# Nanobody variants against a bacterial YbhB/YbcL family Raf kinase inhibitor-like protein

Target: MQLLSPAFDYGKPIPKKYTCQGINISPPLIFKDVPAEAKSLALIVEDPDVPKNLREDGLWIHWVVYNLSPAITELVEGASIFAVQGLNTSGKGCYEGPCPPDRQHRYFFYCYALDTILPSEENVTRDQLLEVMEGHTIDNAELMGTYEKD

Starting nanobody, numbered sequentially: QVQLVESGGGLVQAGGSLRLSCAASGFNFHAQGTAWFRRAPGKEREFVAAISWRKGSTYYTDSVKGRFTISRDHAKNTVSLQMNSLRPEDTAVYYCARSLIFRNRYDESKYQYWGQGTRVTVSA

All structures and outcomes here are computed predictions, untested by experiment.

## The loops across the site

When H30->S, K55->S, L100->M and R103->K are introduced into the starting nanobody, the initial template, the predicted complex is far weaker. In the template, binder H30 lies against target I44, Y110 and L130 and hydrogen-bonds to E46, Y112 and R126. Serine is probably too small to replace it, but the variant has no reliable pose and no substitution can be singled out.

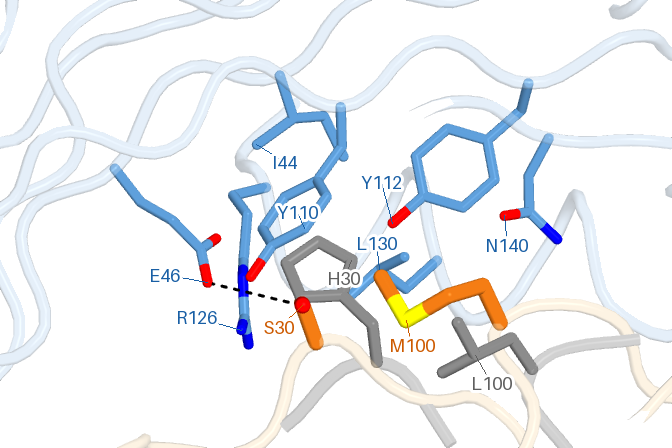
H30->S and L100->M near target E46, Y110, L130 and N140, with old side chains gray, new ones orange and target residues blue. Dashes in these pictures mark polar contacts in a single prediction; some don't hold up in repeat predictions, and the text doesn't count them.

Per the model, binding after F29->R, Q32->Y, S52->P and L100->I drops below the template's. Binder Q32 and S52 originally hydrogen-bond to target T137 and E134, respectively. Proline lacks serine's hydroxyl, which may contribute, although the new contacts are uncertain.

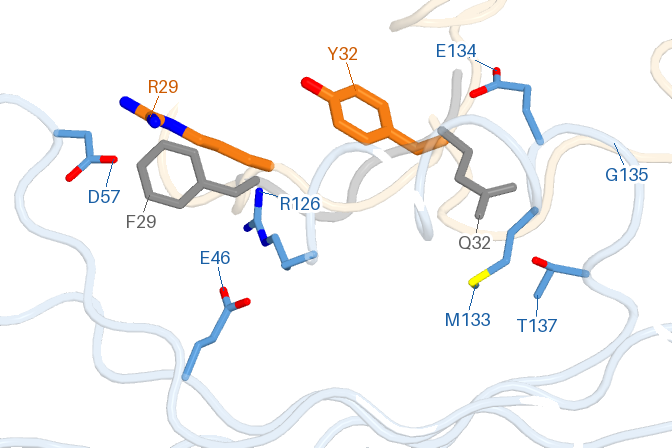
F29->R and Q32->Y near target R126, E134 and T137.

As a variant of the template, W53->Q is predicted to bind about equally well, and it is not kept. The CDR2 tryptophan only grazes target E134, while glutamine makes a backbone hydrogen bond with it. Binder R54 also gains a salt bridge to target D127, yet these additions bring no evident benefit.

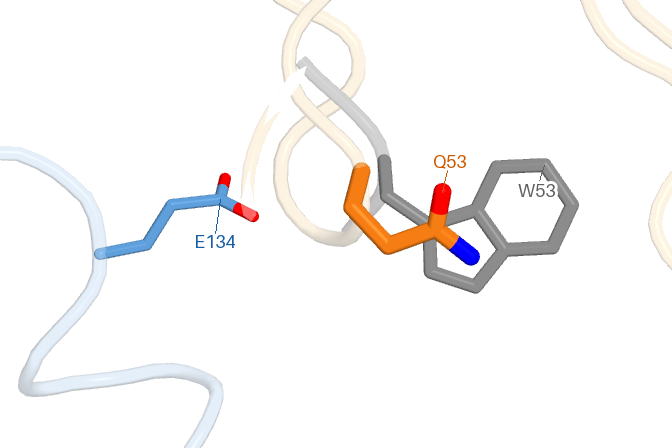
W53->Q beside target E134.

## CDR1 and its neighbours

Should the binder carry N28->T, F29->D, T34->A and R54->K, its predicted affinity rises sharply, making this variant the template. Where phenylalanine only brushes target R126, binder D29 forms a salt bridge, despite the like charge of target D127 nearby. Binder K54 pairs with that aspartate and adds packing on target E134. Binder T28 makes slight contact with target Y110, and position 34 still has no steady partner. Better charge pairing plausibly helps, though the substitutions share the credit.

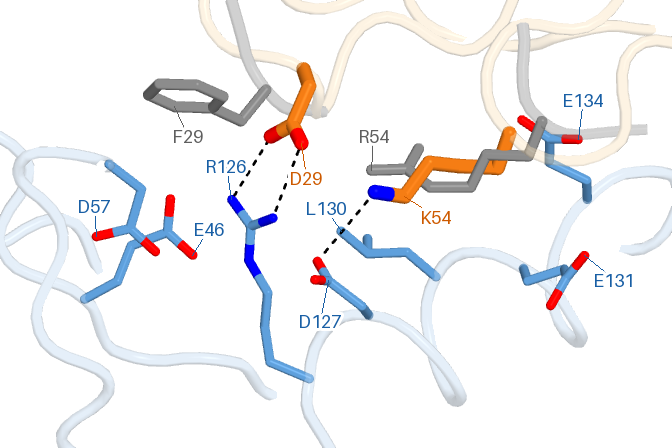
R54->K and F29->D near target R126, D127, L130 and E134.

When D29->Y and H30->W are introduced, the modelled complex is much weaker, with no dependable geometry. Tyrosine cannot keep the salt bridge to target R126, and tryptophan may crowd the space histidine occupies between target Y110 and L130.

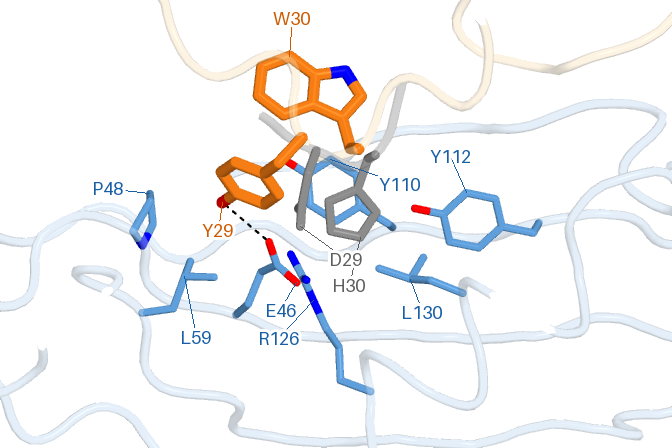
H30->W and D29->Y near target E46, Y110, R126 and L130.

Computed binding after H30->Y alone falls far below the template's. The variant cannot be placed reliably, but the loss is attributable to this position. The larger ring probably cannot reproduce histidine's fit or its hydrogen bonds to target E46, Y112 and R126.

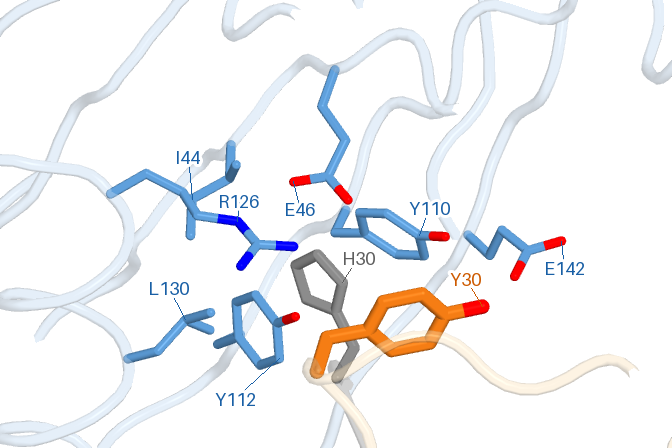
H30->Y laid onto the template's pose, among target E46, Y110, Y112 and R126.

The variant with H30->M, Q32->L, F102->T and R103->L is predicted to be a far weaker binder. In the template, binder F102 only skims target G135, whereas binder R103 forms a salt bridge with target D115, hydrogen-bonds to the G135 backbone and rests on I138. No clear pose emerges, but hydrophobic replacements at 30, 32 and 103 presumably forfeit their polar contacts.

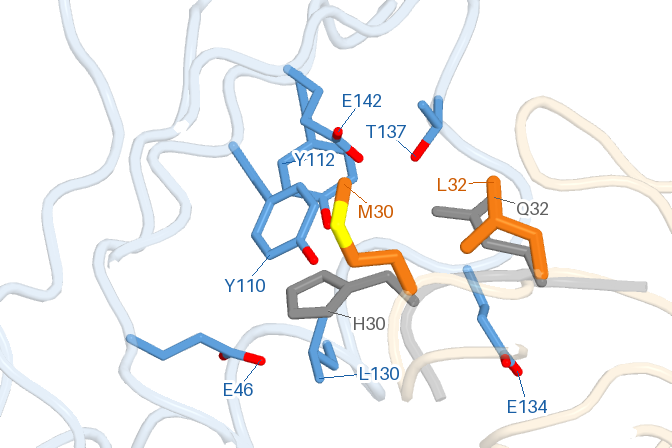
H30->M and Q32->L laid onto the template's pose, near target Y110, L130, E134 and T137.

## Around target R126 and D127

Should the binder carry K54->R, its affinity is expected to rise, and the restored arginine joins the template. Both side chains pair with target D127, lie against L130 and E131, and sit near the like charge of R126. Arginine loses the packing on target E134, so the contacts do not explain the gain. The earlier improvement probably came from the substitutions accompanying lysine.

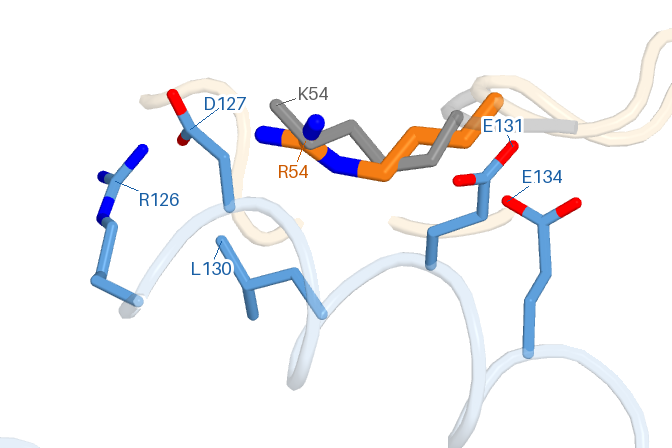
K54->R near target R126, D127, L130 and E131.

When D29->W is introduced, the predicted complex is weaker. Tryptophan rests against target R126 in place of the salt bridge, and binder H30 loses its hydrogen bond to that arginine. Added packing, including binder I101 on target I138, apparently does not compensate.

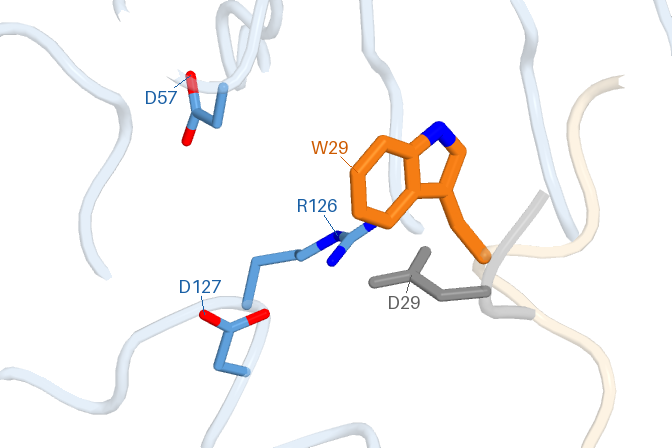
D29->W near target D57, R126 and D127.

## The target's helix and adjoining strands

Per the model, binding after T28->L, W53->V, L100->V and I101->V moves steeply downward. In the template's CDR3, L100 leans on target N140, and binder I101 covers target T137, D139 and N140. Shorter valines may reach this stretch poorly, but without a trustworthy pose or separate variants, the cause stays open.

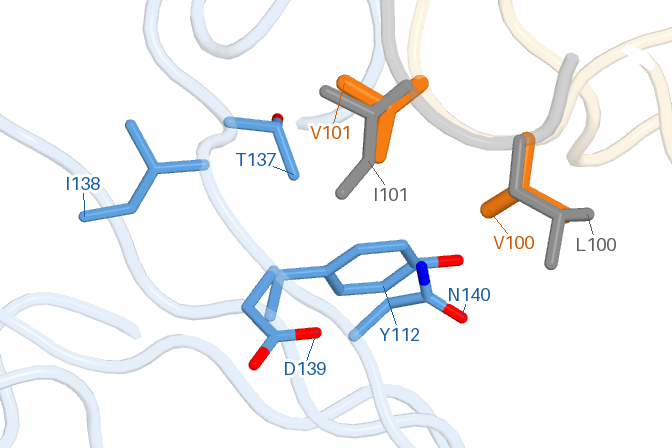
I101->V and L100->V along target T137, I138, D139 and N140.

As a variant of the template, the combination D29->G, R54->N, L100->F and I101->H is a weaker binder in the model. The salt bridges to target R126 and D127 disappear, and binder F100 scarcely reaches target N140. Binder G29, N54 and H101 gain hydrogen bonds to target Y110, E134 and N140, respectively, but these seem not to offset the losses.

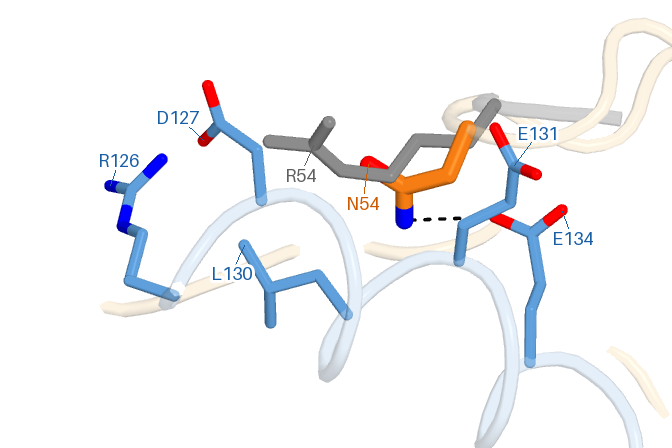
R54->N near target D127, L130, E131 and E134.

Should the binder carry R54->Q and K55->F, its computed affinity falls sharply, leaving its placement uncertain. Glutamine gives up the charge that pairs with target D127. Binder K55 originally lies against target E131 and E134, an acidic patch that probably suits lysine better than phenylalanine.

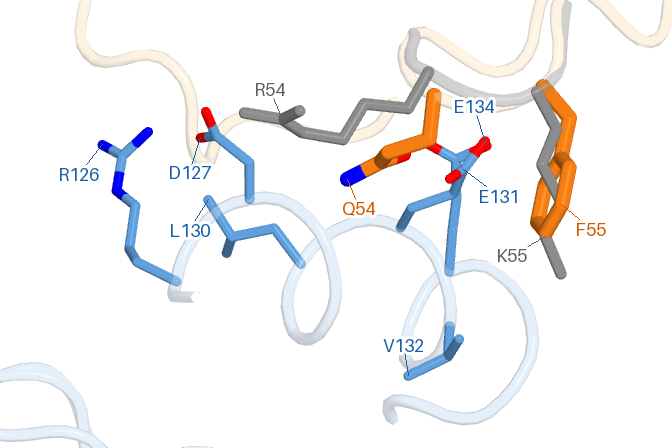
K55->F and R54->Q laid onto the template's pose, near target D127, E131 and E134.

When H30->T, K55->G, I101->V and R103->K are introduced, the predicted complex is far weaker. Each substitution shrinks a contacting side chain, and lysine keeps arginine's charge without its branched hydrogen-bonding group. Contacts may loosen in all three loops, though no settled pose confirms this.

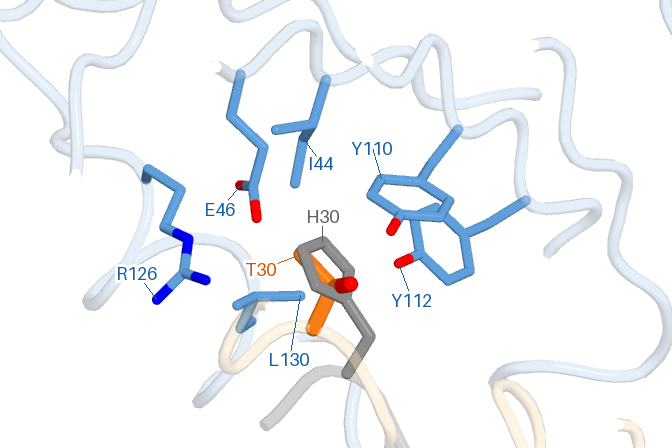
H30->T among target I44, E46, Y110, Y112 and L130.

Modelled binding after D29->K and Q32->K sinks far below the template's. The new arrangement is unresolved, but reversing the charge at binder position 29 could turn attraction to target R126 into repulsion. Replacing binder Q32 may also disturb its hydrogen bond to target T137.

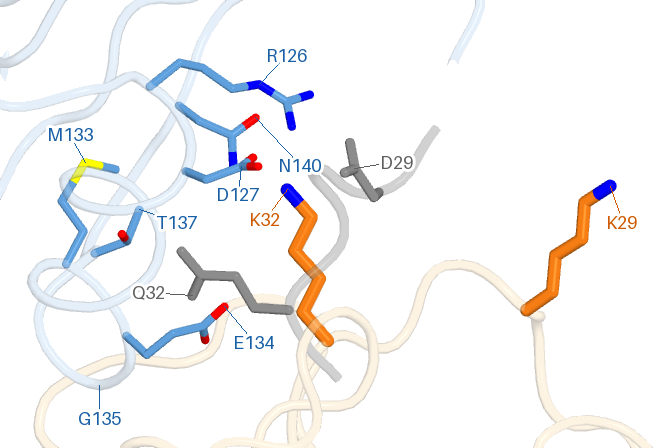
Q32->K and D29->K near target R126, D127, E134 and T137.

The variant with D29->Q and R54->L is predicted to be a stronger binder and becomes the template. Binder Q29 trades the salt bridge with target R126 for packing on Y110 and hydrogen bonds to N140 and E142. Binder L54 loses the pairing with target D127 but still lies against L130 and E131. Binder T28 gains a backbone hydrogen bond to target Y110, while binder H30 loses contact with target I44 and E46. The new bonds and relief from nearby like charges may outweigh the losses, though neither substitution is tested alone.

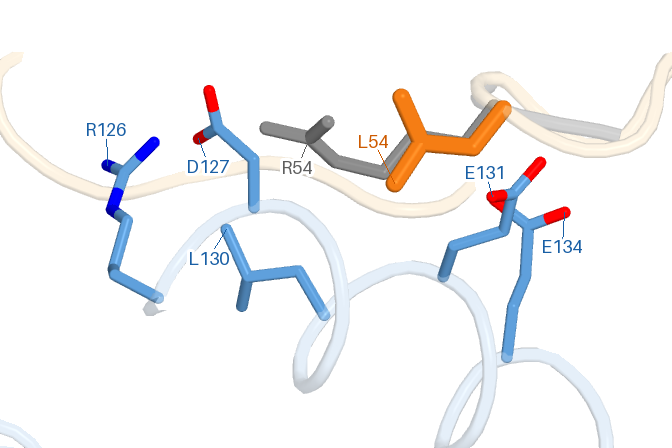
R54->L near target R126, D127, L130, E131 and E134.

## The whole interface

The best design carries N28->T, F29->Q, T34->A and R54->L. It is predicted to bind far better than the start, with a confidently modelled interface.

Final sequence: QVQLVESGGGLVQAGGSLRLSCAASGFTQHAQGAAWFRRAPGKEREFVAAISWLKGSTYYTDSVKGRFTISRDHAKNTVSLQMNSLRPEDTAVYYCARSLIFRNRYDESKYQYWGQGTRVTVSA

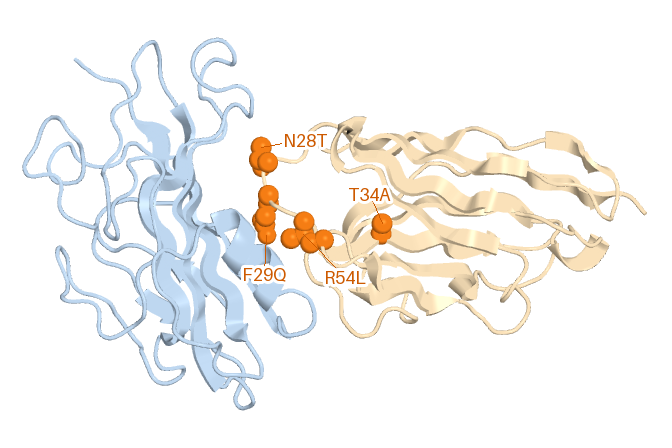
The final complex, with the target pale blue, the binder pale orange and side chains that differ from the start as orange spheres.

In CDR1, the predictions favor histidine at 30 against target L130, with T28 and Q29 meeting the target's strands and binder Q32 hydrogen-bonding to target T137. In CDR2, they favor S52 and K55 around target E134, and a side chain at 54 that packs on the target's helix. Charge there is dispensable, at least when leucine accompanies binder Q29. In CDR3, they favor keeping hydrophobic I101 along target T137, D139 and N140, and positively charged binder R103 opposite target D115.

The predictions argue against tyrosine at binder position 30 and tryptophan at 29. With less certainty, because the substitutions come in groups, they also disfavor other replacements of H30, positive charge at 29, and changes to Q32, K55, I101 or R103.